# Shaping a minibinder against ribonuclease VapC

The target, ribonuclease VapC from Cyanophyceae: MKYLLDTNVCIKYLNEDLIIRRKLENTDLEDIAVCSVVKLELFYGAMRSDNPDQVWEKVKQFLEVFISLPLDDISALNAGKIRAQLANLGTPIGYNDLLIASIALSHDLILVTHNTKEFARVEGLKIEDWEIEAHIPHKRRIKK

The starting minibinder, 65 residues long: NLANMTLPEPIRRAIRLRARLFAEGDPAERRRLRRKLRRAWRRVLLRINGLPTEEVDAEDAAEDQ

The site is mostly helical. The target's Tyr13, Leu24, Leu29, Phe62, Val65, Phe66 and Ile67 offer hydrophobic surface, interspersed with polar residues such as Arg21, Glu25, Glu30, Gln61 and Glu64. Binder helix 1 runs from target Gln61 toward Ile67 and Glu30, while helix 2 presents the binder's Trp41, Leu45 and Ile48 to the hydrophobic patch.

Every structure and outcome here is predicted, and none comes from a binding measurement. Each candidate is made from, and compared with, the parent sequence, meaning the best design so far.

## The two contact helices

R34Y+L45I is predicted to bind worse. In the parent, binder Arg34 forms a salt bridge with target Glu30, and Leu45 rests against target Tyr13 and Glu25. The candidate cannot be placed reliably, so lost charge pairing and altered branching are only possible explanations.

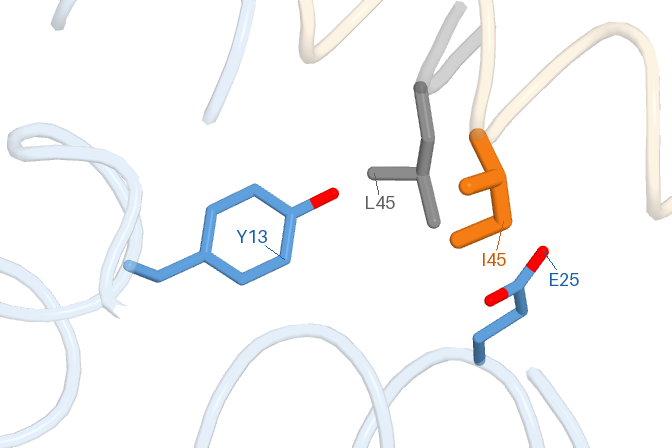
L45I beside target Tyr13 and Glu25, with the old side chain gray, the new one orange and target residues blue. The close-ups each come from a single predicted structure, whose polar contacts are dashed; the text follows the consensus of the predictions, so the two can differ.

I11G+F22A is predicted to bind about as well as the parent and is not kept. Binder position 11 gives up target Gln61 and only grazes Val65, while position 22 loses target Glu30 and Ile67. Neither large side chain seems essential in this background.

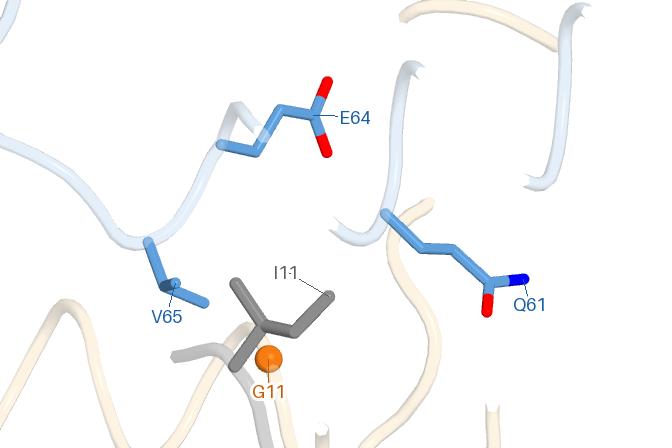
I11G with target Gln61, Glu64 and Val65.

R18M+L45N is expected to hurt, and its binding geometry is uncertain. Binder Arg18 normally lies against target Glu30 and Ile67 and hydrogen-bonds to the Val65 backbone. Methionine has no side-chain donor, and asparagine makes position 45 polar; either could be responsible.

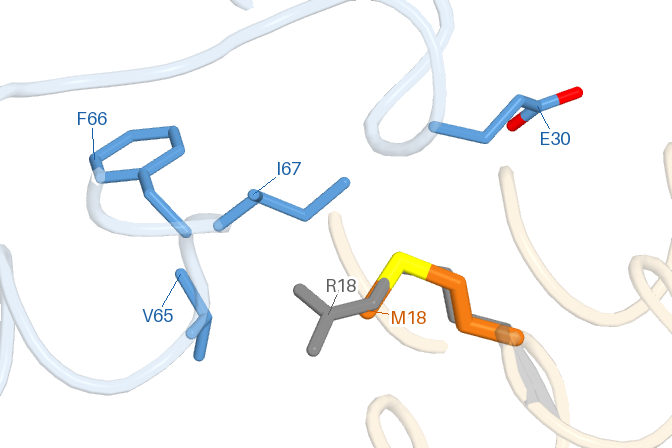
R18M, laid onto the parent's pose, with target Glu30, Val65, Phe66 and Ile67.

## The end of helix 2 and its surroundings

L46Y+D57E is predicted to bind far better and becomes the parent sequence. Binder Leu46 has no steady partner, whereas Tyr46 reaches target Arg21; position 57 stays out of contact. Binder Leu45 and Ile48 also gain contacts with target Tyr13, although Asn49 loses a hydrogen bond to it. An aromatic ring against arginine plausibly explains the gain, but the substitutions are not tested separately.

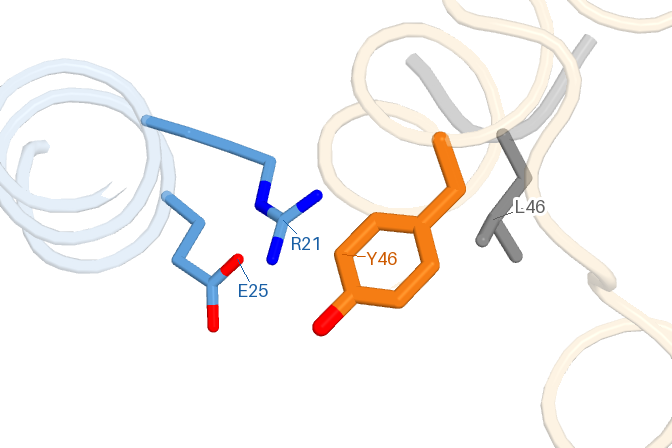
L46Y with target Arg21 and Glu25.

A3S+N49L+V56I is predicted to bind more tightly, and all three are carried forward. Of these binder positions, only 49 touches the target. Asn49 hydrogen-bonds to target Lys58 and the Tyr13 backbone; leucine gives up those bonds, keeps contact with Tyr13 and Glu16, and adds Leu14. Hydrophobic packing may be worth more here than polar bonds that compete with water. Binder Arg42 also gains a salt bridge to target Glu25.

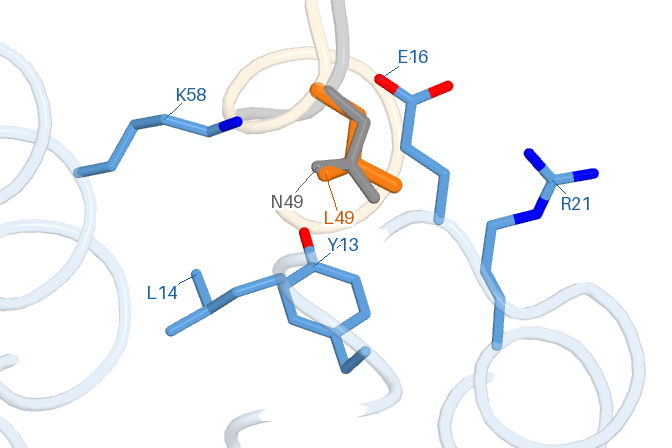
N49L with target Tyr13, Leu14, Glu16, Arg21 and Lys58.

With M5Q+I11T+I48M, predicted binding is far weaker. Each binder position loses a target partner: 5 loses Lys60, 11 loses Gln61, and 48 loses Lys58. These polar target residues have hydrocarbon stems that nonpolar side chains can cover, so the cost may be several packing losses added together.

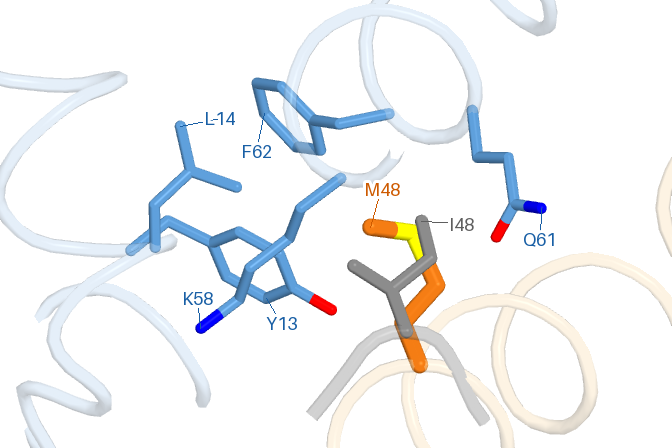
I48M with target Tyr13, Leu14, Lys58, Gln61 and Phe62.

P10A+L49R is far less likely to bind, by the model. Binder position 10 has no steady contact either way. Arg49 gains a salt bridge to target Glu25, but leaves Leu14 and Glu16 and brings positive charge close to target Arg21. Binder Arg42 meanwhile loses its own bridge to that glutamate, so the new pair may merely replace an old one.

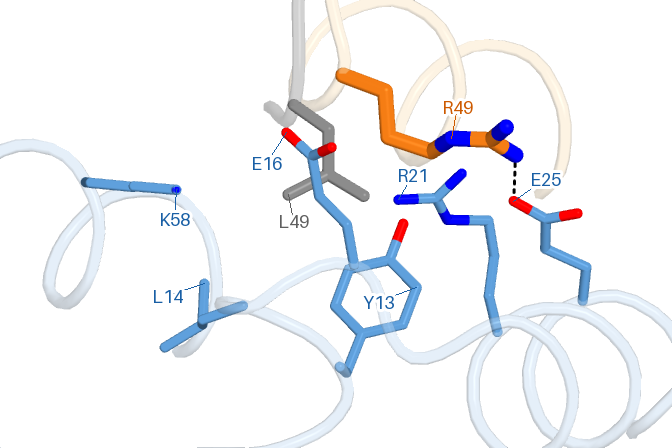
L49R with target Tyr13, Leu14, Glu16, Arg21, Glu25 and Lys58.

W41G+L49W+L51Q is predicted to bind far worse, with no dependable arrangement of the complex. Binder Trp41 ordinarily covers target Leu24, Leu29, Val65 and Phe66 and hydrogen-bonds to the backbone of Leu24 and Thr27. Glycine removes that whole side chain. Crowding at binder position 49, or changing Leu51 where it meets target Arg21, could also contribute.

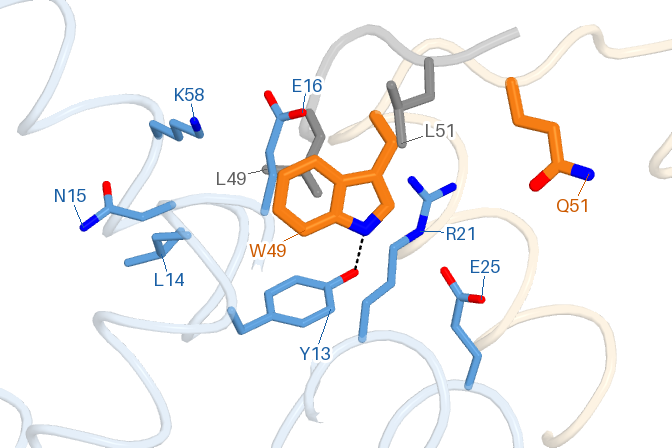
L49W+L51Q with target Tyr13, Leu14, Asn15, Glu16, Arg21, Glu25 and Lys58.

L45F+L51E is expected to hurt greatly. Binder Leu45 fits among target Tyr13, Leu24 and Glu25, where a phenyl ring may be too bulky. Glutamate at 51 could in principle pair with target Arg21, but the modelled placement is too uncertain to show this.

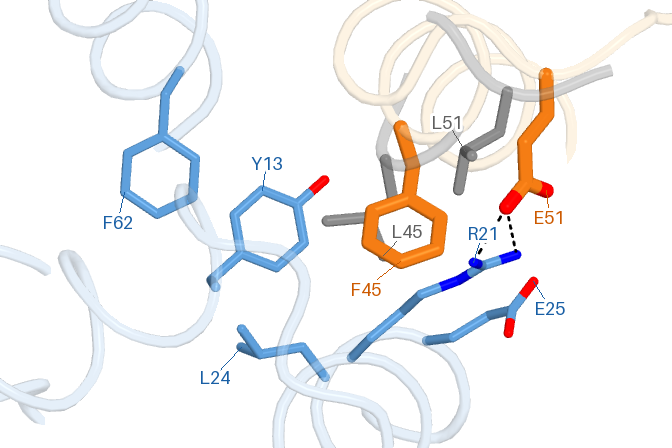
L45F+L51E with target Tyr13, Arg21, Leu24, Glu25 and Phe62.

I15P+L49M is predicted to bind far more weakly, and no convincing complex emerges. In the parent, binder Ile15 touches target Glu64 and Val65, and Leu49 touches target Tyr13, Leu14 and Glu16. Proline lacks a backbone amide hydrogen and may disrupt helix 1, so methionine's own effect is hard to judge.

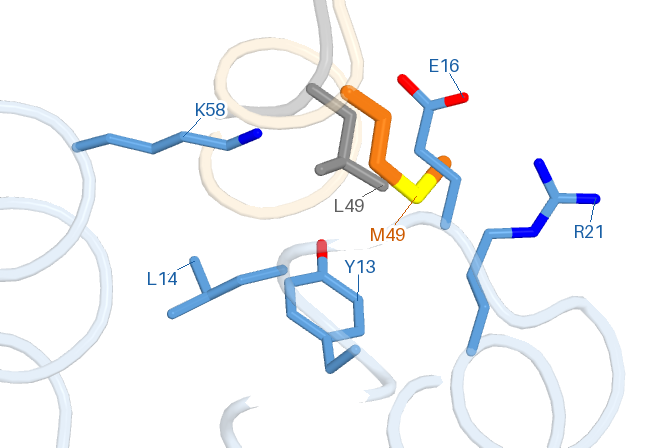
L49M with target Tyr13, Leu14, Glu16, Arg21 and Lys58.

## Around the ends of both helices

P10L+E24S is predicted to bind better and becomes the parent sequence. Neither binder position holds a target contact before or after, so direct contacts do not explain the gain. Replacing proline may steady helix 1, whose packing adjusts: binder Leu7 moves from target Glu64 to Gln61, Ile11 adds target Glu64, and Arg18 adds target Glu30.

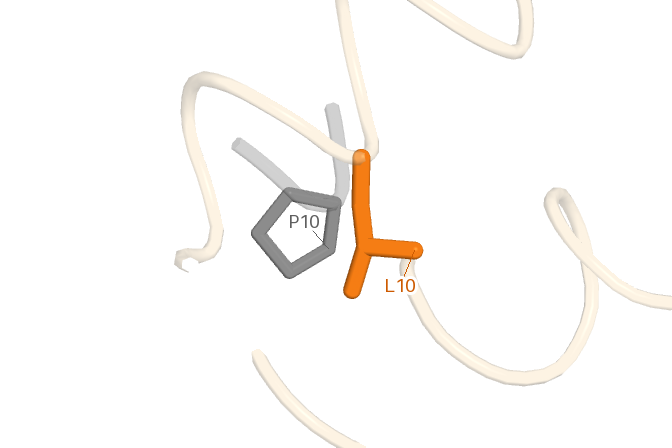
P10L, with no target residue close enough to be drawn.

By the model, R18A+L49E is far less likely to bind, and its position on the target is unresolved. Alanine cannot supply binder Arg18's hydrogen bond to the target Val65 backbone. Glutamate puts a charge where binder Leu49 meets target Tyr13, Leu14, Glu16 and Arg21, possibly repelling Glu16.

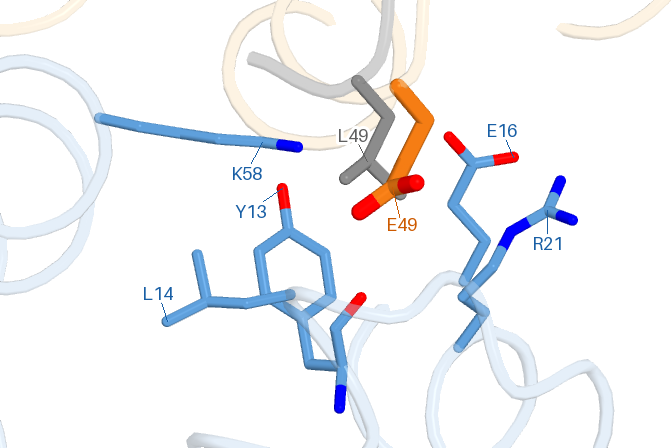
L49E, laid onto the parent's pose, with target Tyr13, Leu14, Glu16, Arg21 and Lys58.

L37I+L49I+L51Q is predicted to bind far worse. Binder position 37 switches from target Glu30 to Leu29, and position 51 still only brushes target Arg21. Ile49 misses target Leu14, and binder Arg42 loses its salt bridge. Side-chain shape may matter even between isomers, though these modest changes hardly account for so large a drop.

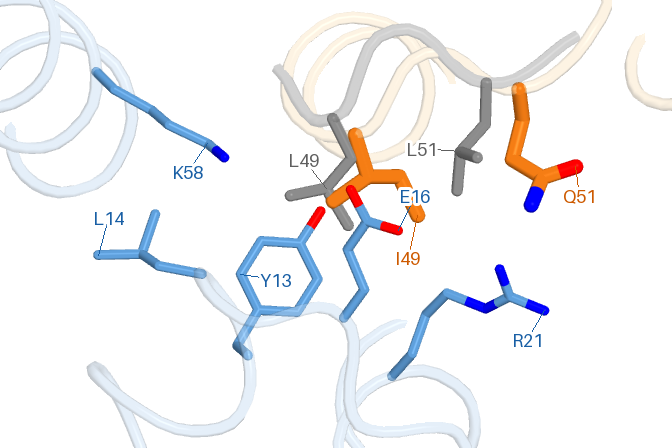
L49I+L51Q with target Tyr13, Leu14, Glu16, Arg21 and Lys58.

R38Y+L45Q+L49I is expected to hurt badly, and the binder shifts on the target. Binder Gln45 gains a hydrogen bond to the target Glu25 backbone but loses Leu24, while Ile49 again misses target Leu14. Binder Tyr38, replacing an unengaged arginine, only skims target Glu25 and Lys139. The new contacts apparently cannot repay the lost hydrophobic packing.

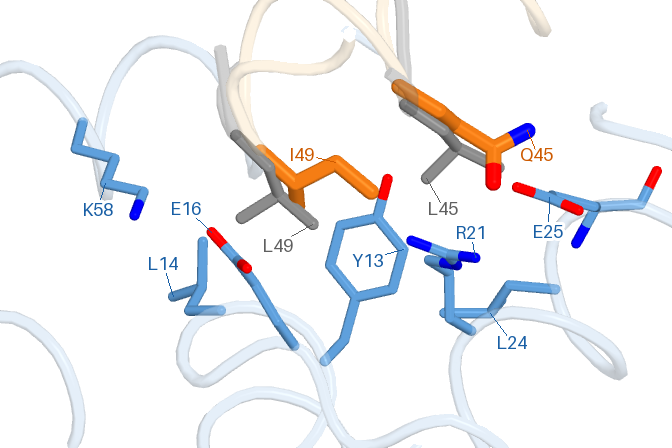
L45Q+L49I with target Tyr13, Leu14, Glu16, Arg21, Leu24, Glu25 and Lys58.

## The polar rim of the site

For L7M+R42A, predicted binding is far weaker. Binder position 7 keeps its contact with target Gln61, whereas Ala42 loses both the packing and the salt bridge with target Glu25. That loss is the likelier cause, although methionine may share the blame.

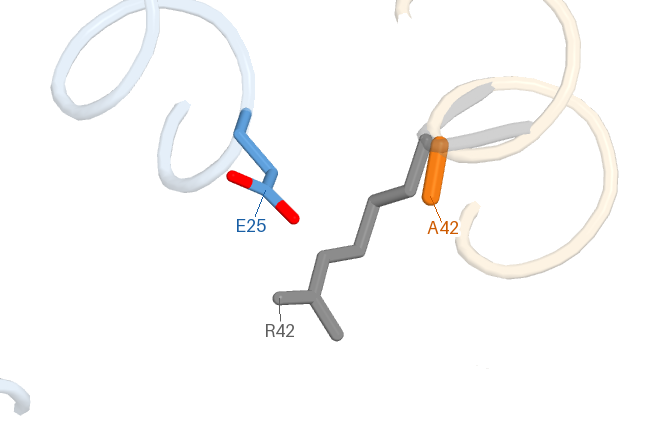
R42A with target Glu25.

I11V+E55R leaves predicted binding about the same, and the parent stays. Binder Val11 retains target Glu64 but loses Gln61. Position 55, previously out of contact, now forms a salt bridge with target Glu25 while approaching target Arg22, so attraction and repulsion may cancel.

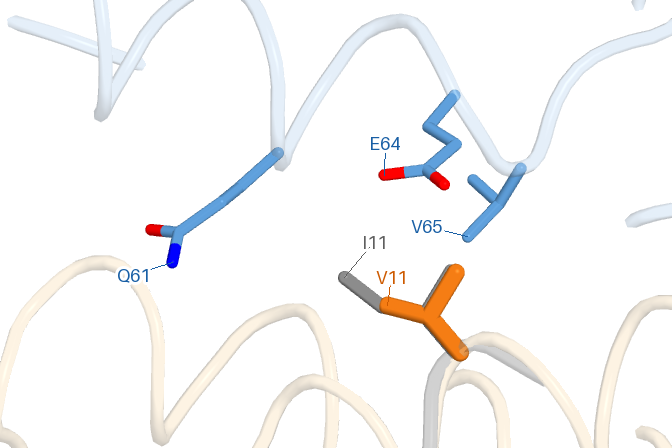
I11V with target Gln61, Glu64 and Val65.

F22L+R34H+L37N is predicted to bind far worse and yields no trustworthy pose. All three original binder residues meet target Glu30, Arg34 only lightly, and Phe22 also covers target Ile67. Since the earlier candidate containing F22A is tolerated, the other substitutions or their combined effect may matter more than the lost ring.

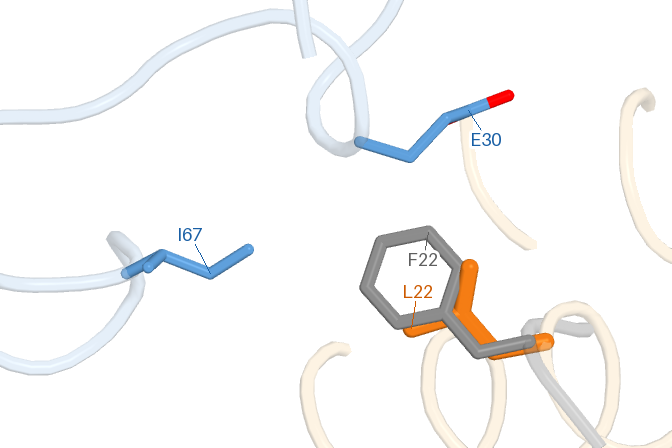
F22L, laid onto the parent's pose, with target Glu30 and Ile67.

L7I+L21Q is predicted to bind more weakly. Binder Ile7 still meets target Gln61, while Gln21 replaces packing against target Glu30 with a hydrogen bond. Other polar contacts appear, but binder Leu37 moves from target Glu30 to Leu29, and Leu49 loses target Arg21. Here too, added polar bonds may be a poor exchange for packing.

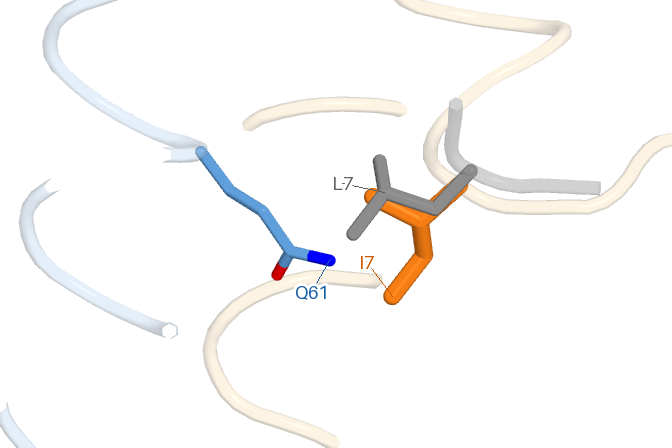
L7I with target Gln61.

F22Y+L37Y+Y46A is far less likely to bind, by the model. Binder Tyr22 leaves target Glu30 and Ile67 and just grazes Asp28, while Tyr37 trades target Glu30 for a hydrogen bond to the Leu29 backbone. Ala46 loses the packing and hydrogen bond that this parent's Tyr46 makes with target Glu25. The binder shifts and its Ile11 and Ile15 lose contacts, suggesting damage across the interface.

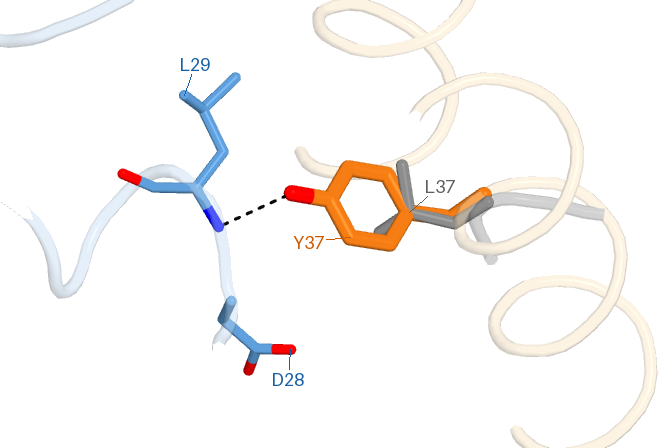
L37Y, with the old binder laid onto the new pose, beside target Asp28 and Leu29.

## The whole interface

The best design carries A3S+P10L+E24S+L46Y+N49L+V56I+D57E. It is predicted to bind far better than the start, with a confidently modelled interface.

Its sequence: NLSNMTLPELIRRAIRLRARLFASGDPAERRRLRRKLRRAWRRVLYRILGLPTEEIEAEDAAEDQ

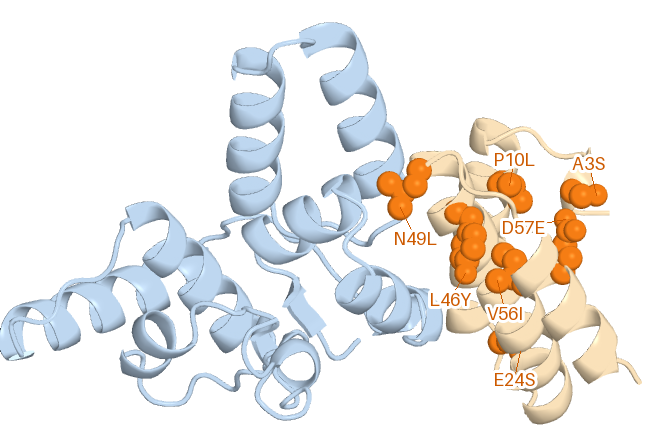
The final complex, with the target pale blue, the binder pale orange and side chains that differ from the start as orange spheres.

The predictions favor a hydrophobic face on binder helix 2: tryptophan at 41 over target Leu24, Leu29, Val65 and Phe66, with leucine at 45, isoleucine at 48 and leucine at 49 gathered around target Tyr13. Beside these, they favor arginine at 42 and tyrosine at 46, both engaging target Glu25.

On helix 1, they favor arginine at 18 to bond with the target Val65 backbone, and nonpolar side chains at 7, 11 and 15 along target Gln61, Glu64 and Val65. Binder Leu21, Phe22 and Leu37 cover target Glu30. Positions 11 and 22 appear to tolerate some smaller side chains.

Because substitutions come in groups, each positional preference is an inference. Taken together, the predictions argue against proline in helix 1, stripping the side chains at 18, 41, 42 or 46, changing leucine's shape at 45 or 49, placing charge at 49, and trading close packing for extra polar bonds.